Target: HTH araC/xylS-type domain-containing protein from Gammaproteobacteria.

Target sequence: MRIAKPHQDELVQKVQKWLELHFHEQFSIEDLAQQFNVTLRTLIRHFNSALNLPPNRYLQAIRIEAAQKRLEETEHSIDVIMQAVGYQDPSSFRRLFRKKTGLTPLEYRRRFSRRL

Starting minibinder: MSRQDILDELKSRTIYSIIKTLMSLAGEASREEDAAAAEGSEEGERRAAAYAQLSFRLFRLALALRRFYVRRQEEIEERRRRQ

All structures and outcomes below were computed, and none was measured experimentally.

## Variant 1

The binder received leucine in place of Phe56 and alanine in place of Phe59, both on its second helix. Phe56 had rested against target Ala61, Ile64, Gln68 and Lys100, and Phe59 against Leu53, Tyr58, Ala61 and Ile62. Predicted binding was much weaker, and the starting sequence remained the working design. Leu56 lost Gln68, while Ala59 only grazed Ala61, probably leaving a hydrophobic patch uncovered.

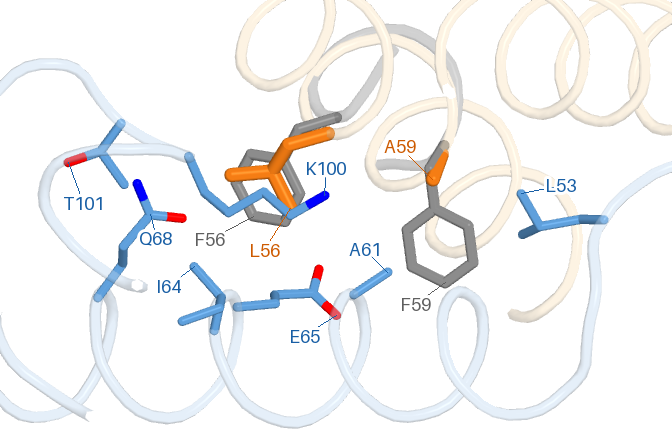
Leucine in place of Phe56 and alanine in place of Phe59 (old side chains gray, new orange), with target Leu53, Ala61, Ile64 and Lys100 in blue. Each close-up shows one of several predicted models, with close polar atoms joined by dashes; the text counts only contacts that most of the models share.

## Variant 2

Glutamate in place of Ala37, on the first helix, was combined with tryptophan in place of Arg66. Ala37 had lacked a steady partner, whereas Arg66 had hydrogen-bonded to target Gln16 and paired with Glu20. The variant ranked higher and became the working design. Glu37 formed a salt bridge with target Lys99, Trp66 lay across Gln16, Lys17 and Glu20, and binder Val70 also reached Lys17. The broad indole or the new charge pair could have supplied the gain.

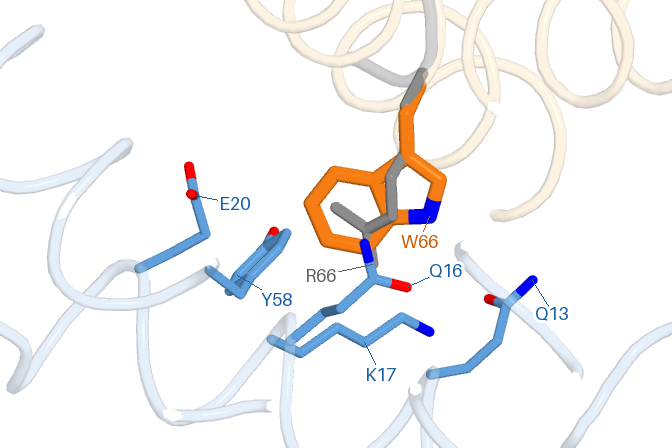
Tryptophan in place of Arg66, beside target Gln16, Lys17 and Glu20.

## Variant 3

This variant carried methionine in place of Arg60, a hydrogen-bond partner of target Gln68, and lysine in place of Arg67, which had bridged target Glu20 and Glu65. It was a much poorer predicted binder. The binder shifted, with Met60 against target Ala61 and Glu65 and Lys67 scarcely reaching Glu20. Lysine may have been unable to span two carboxylates as arginine had, although the loss of Arg60 could also have mattered.

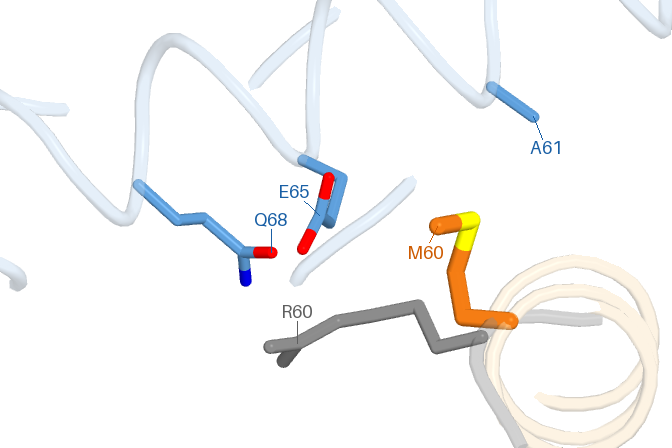
Methionine in place of Arg60, near target Ala61, Glu65 and Gln68.

## Variant 4

The substitutions were methionine in place of Glu28, valine in place of Glu37 and lysine in place of Arg67. Glu28 had brushed target Asn52, Glu37 had paired with Lys99, and Arg67 with Glu20 and Glu65. Together they were predicted to impair binding severely. Met28 and Val37 found no steady partners, and Lys67 again formed neither salt bridge, suggesting that positive charge alone was insufficient there.

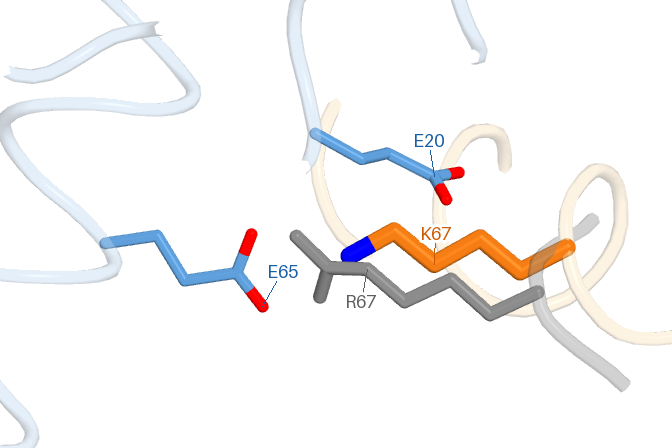
Lysine in place of Arg67, with target Glu20 and Glu65.

## Variant 5

Histidine in place of Ser24 accompanied aspartate in place of Phe56. The serine had lightly touched target Asn52, and the phenylalanine had sat among Ala61, Ile64, Glu65, Gln68 and Lys100. The pair ranked far lower, and the complex could not be modelled reliably. Burying a carboxylate against nonpolar surface near target Glu65 was probably costly, though the histidine may have contributed.

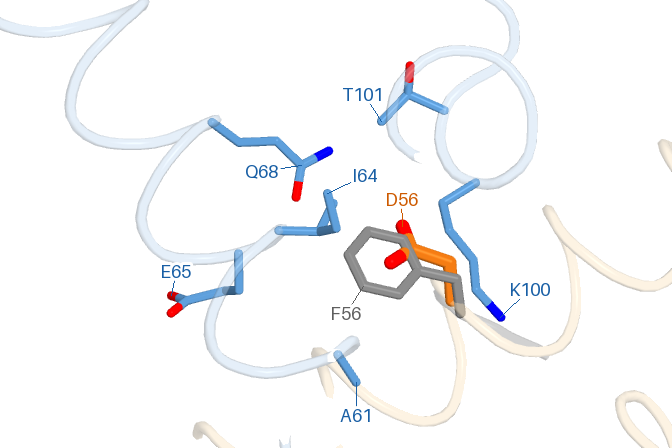
Aspartate in place of Phe56, among target Ala61, Ile64, Glu65 and Lys100.

## Variant 6

Tryptophan was introduced in place of both Tyr16, which had lain against target His7 and Gln8, and Gln53, which had contacted target Thr101 and Gly102. The change was predicted to be highly damaging. Trp16 only skimmed target Gln13, and Trp53 kept Thr101 alone. The larger rings apparently fitted these sites less well.

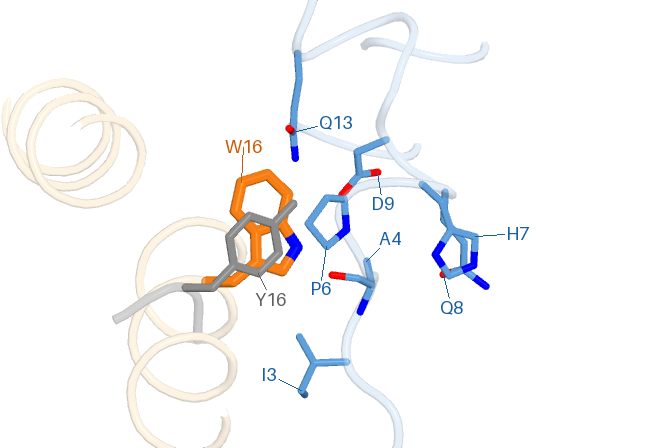
Tryptophan in place of Tyr16, near target His7, Gln8 and Gln13.

## Variant 7

Leucine in place of Tyr16 came with aspartate in place of both Phe59 and Arg67. The original residues had engaged, respectively, target His7 and Gln8, the hydrophobic patch around Tyr58, and Glu20 and Glu65. Predicted binding was far weaker, with no dependable placement of the binder. One aspartate would have faced nonpolar side chains and the other like charges, both plausibly unfavorable.

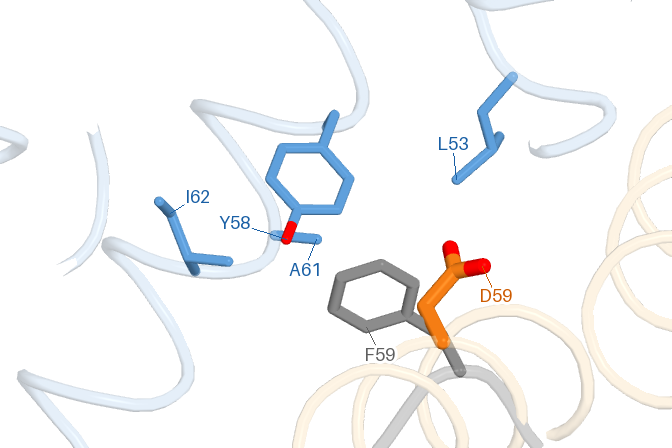
Aspartate in place of Phe59, with target Leu53, Tyr58, Ala61 and Ile62.

## Variant 8

The binder took glutamate in place of Arg13, aspartate in place of Glu28 and glutamate in place of Gln73. Arg13 had leaned on target Pro6, Glu28 had grazed Asn52, and Gln73 had made no steady contact. This was a better predicted binder, and all three substitutions entered the working design. Glu13 had no stable partner, but Asp28 hydrogen-bonded to target Asn52, Glu73 paired with Lys5, and binder Trp66 gained a hydrogen bond to target Gln13. The shorter aspartate may have met Asn52 more neatly, but its contribution was not isolated.

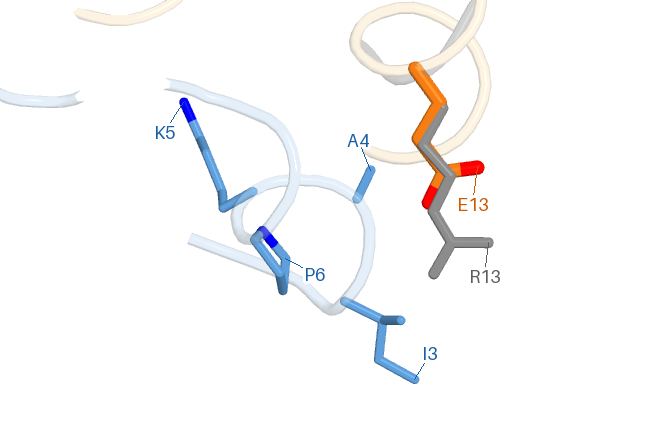
Glutamate in place of Arg13, near target Ile3, Lys5 and Pro6.

## Variant 9

Valine in place of Glu33, threonine in place of Arg60 and asparagine in place of Arg67 were tested together. Glu33 had paired with target Lys99, Arg60 had contacted Glu65 and Gln68, and Arg67 had bridged Glu20 and Glu65. The variant ranked far below the working design and yielded no trustworthy structure. Removing several complementary charges at once was the likely cause.

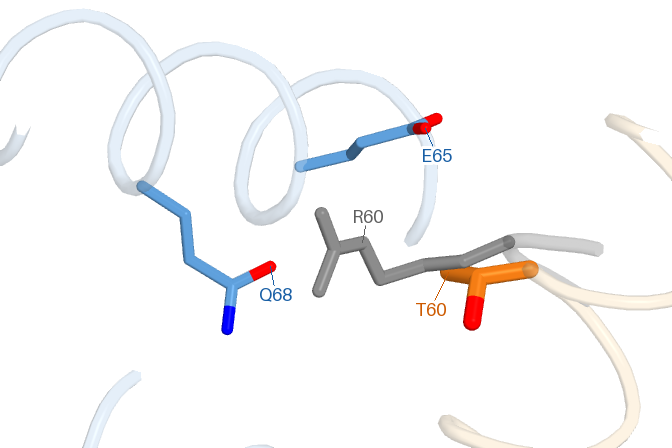
Threonine in place of Arg60, beside target Glu65 and Gln68.

## Variant 10

Arginine in place of Glu33 and valine in place of Ala52 altered two binder residues that had pressed against target Lys99, the glutamate also forming a salt bridge. The combination was predicted to impair binding greatly, and the binding geometry was uncertain. Arginine may have been repelled by target Lys99 and Arg57, while valine may have crowded a space suited to alanine.

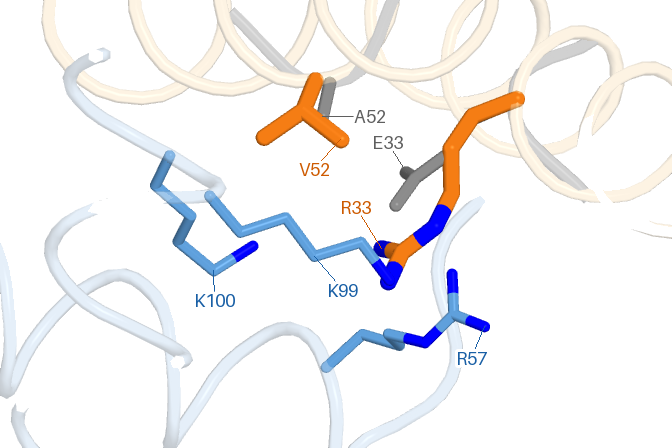
Valine in place of Ala52 and arginine in place of Glu33, with target Arg57, Lys99 and Lys100.

## Variant 11

Next came histidine in place of Tyr16, which had rested on target Gln8, and tyrosine in place of Gly27, which had lain just within reach of target Asn52 and Leu53. A much poorer predicted binder resulted. His16 kept only marginal contact with Gln8. Tyr27 settled against Asn52, which lost its hydrogen bonds to binder Ser24, Asp28 and Arg31, suggesting that the ring had displaced this polar network.

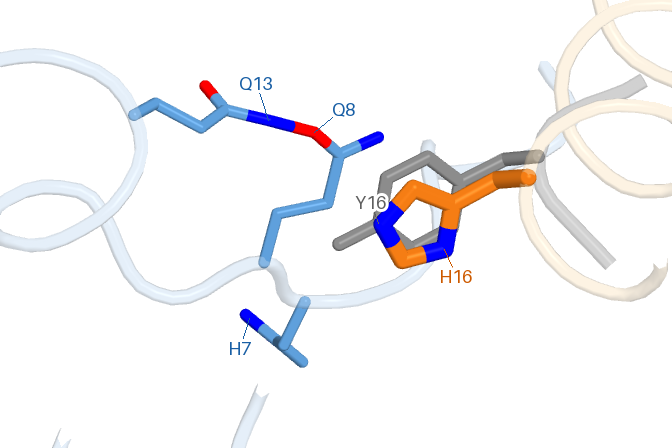
Histidine in place of Tyr16, near target His7, Gln8 and Gln13.

## Variant 12

This variant combined tyrosine in place of Glu37, leucine in place of Arg67 and lysine in place of Arg80. Glu37 had paired with target Lys99 and Arg67 with Glu20 and Glu65, while Arg80 had brushed Met1 and Arg2. It ranked much lower, and no reliable complex emerged. Leucine's inability to pair with the target glutamates offered one explanation.

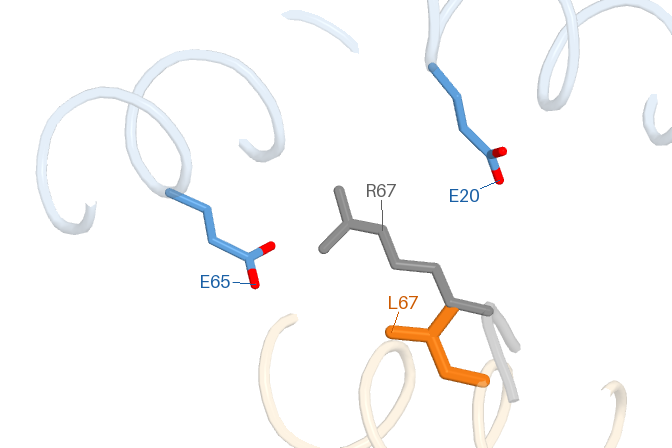
Leucine in place of Arg67, with target Glu20 and Glu65.

## Variant 13

Leucine in place of Arg67 recurred, now with lysine in place of Ile76 and tyrosine in place of Arg80. Of the old residues, only Arg67 had engaged the target firmly, at Glu20 and Glu65. Predicted binding was much weaker. The binder moved, and none of the new residues held a steady contact. Because the other positions were peripheral, the lost Arg67 salt bridges were the likeliest cause.

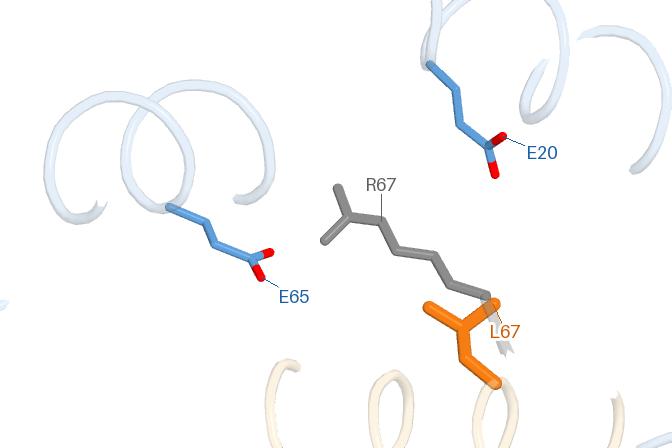
Leucine in place of Arg67, shown by target Glu20 and Glu65.

## Variant 14

Phenylalanine in place of Met23, a neighbor of target Leu51, was joined by glutamine in place of Glu73, the salt-bridge partner of target Lys5. The ranking was essentially unchanged, and the working design was retained. Phe23 kept Leu51 and added target Tyr58, while Gln73 lost the bridge. Either both effects were small or they offset each other.

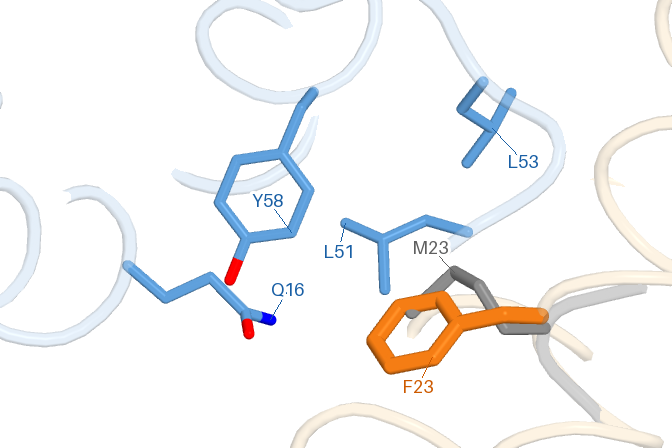
Phenylalanine in place of Met23, near target Leu51, Leu53 and Tyr58.

## Variant 15

Alanine in place of Glu37 and glutamine in place of Glu73 restored two starting residues. The glutamates had paired with target Lys99 and Lys5, respectively. The reversions were predicted to be tolerated but were not carried forward. Both salt bridges disappeared, implying that they added little and that the earlier gains owed more to binder Trp66 and to Glu13 or Asp28.

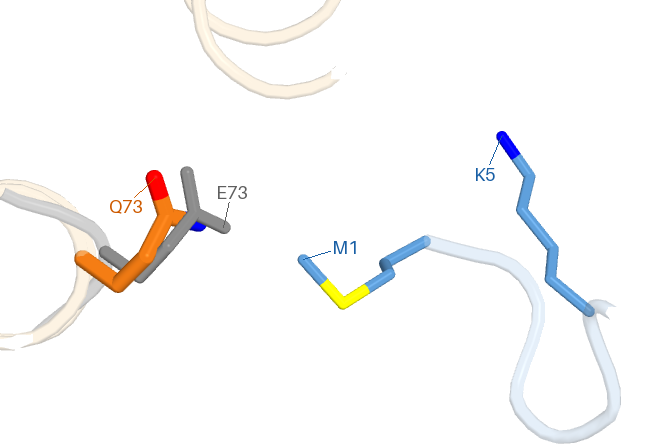
Glutamine in place of Glu73, with target Met1 and Lys5.

## Variant 16

The substitutions were aspartate in place of Glu33, which had paired with target Lys99, and leucine in place of Phe56, which had spanned target Ala61, Ile64, Glu65, Gln68, Lys100 and Thr101. Predicted binding was about the same, so the working design stood. Asp33 preserved the salt bridge, Leu56 retained Ile64 and Lys100, and binder Arg60 gained polar contacts with target Glu72 and Tyr108. Leucine's acceptability here pointed to Ala59 as the main liability in variant 1, although the backgrounds differed.

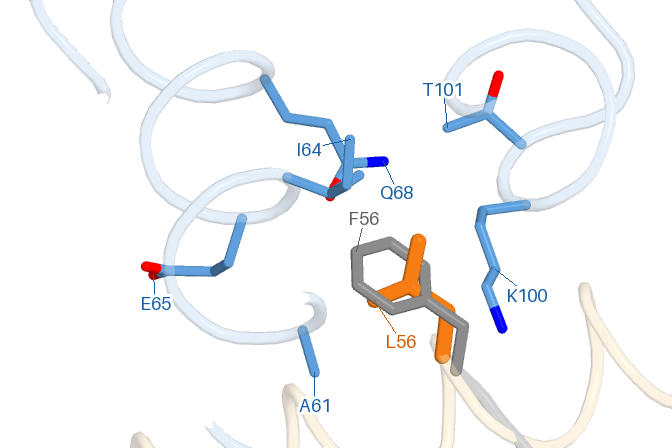
Leucine in place of Phe56, among target Ala61, Ile64, Gln68 and Lys100.

## Variant 17

Arginine in place of both Glu13 and Ser24 accompanied glutamate in place of Trp66. Glu13 had lacked a partner, the Ser24 backbone had hydrogen-bonded to target Asn52, and Trp66 had engaged target Gln13, Gln16, Lys17 and Glu20. The variant ranked far lower. In a shifted complex, Arg13 made no steady contact, Arg24 kept the backbone bond, and Glu66 lay against target Pro6. Lost indole packing and repulsion from target Glu20 probably contributed.

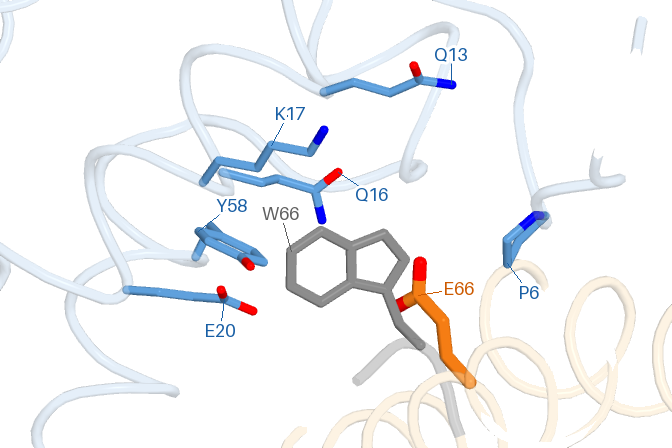
Glutamate in place of Trp66, with target Pro6, Gln16, Lys17 and Glu20.

## Final design and target preferences

Variant 8 was the best design overall and ranked far above the start, carrying Glu13, Asp28, Glu37, Trp66 and Glu73 in a confidently modelled complex.

Final minibinder: MSRQDILDELKSETIYSIIKTLMSLAGDASREEDAAEAEGSEEGERRAAAYAQLSFRLFRLALALWRFYVRREEEIEERRRRQ

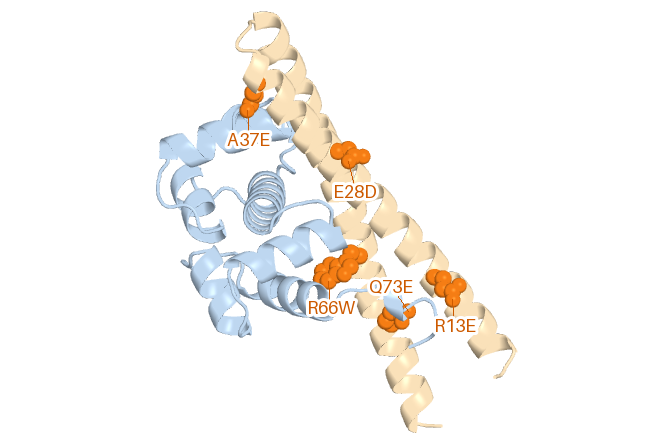
The final complex, with the target pale blue, the binder pale orange and side chains differing from the start as orange spheres.

The predictions favored a hydrophobic center on the binder's second helix: phenylalanine at 59 against target Leu53, Tyr58, Ala61 and Ile62, and phenylalanine or leucine at 56 against Ile64 and Lys100. Alongside, they favored binder Trp66 across target Gln16, Lys17 and Glu20, Arg60 toward target Gln68, and Arg67 between target Glu20 and Glu65. Every variant that replaced Arg67 ranked far lower, though each carried other substitutions.

On the first helix, they favored Tyr16 against target Gln8, an acidic residue at 33 toward target Lys99, and glycine at 27, leaving room for hydrogen bonds to target Asn52. The salt bridges from binder positions 37 and 73 appeared dispensable. As far as combined substitutions could show, the predictions argued against aspartate in the hydrophobic center, a small residue at 59, an acidic one at 66, a basic or nonpolar one at 33, and added bulk at 27, 52 or 53.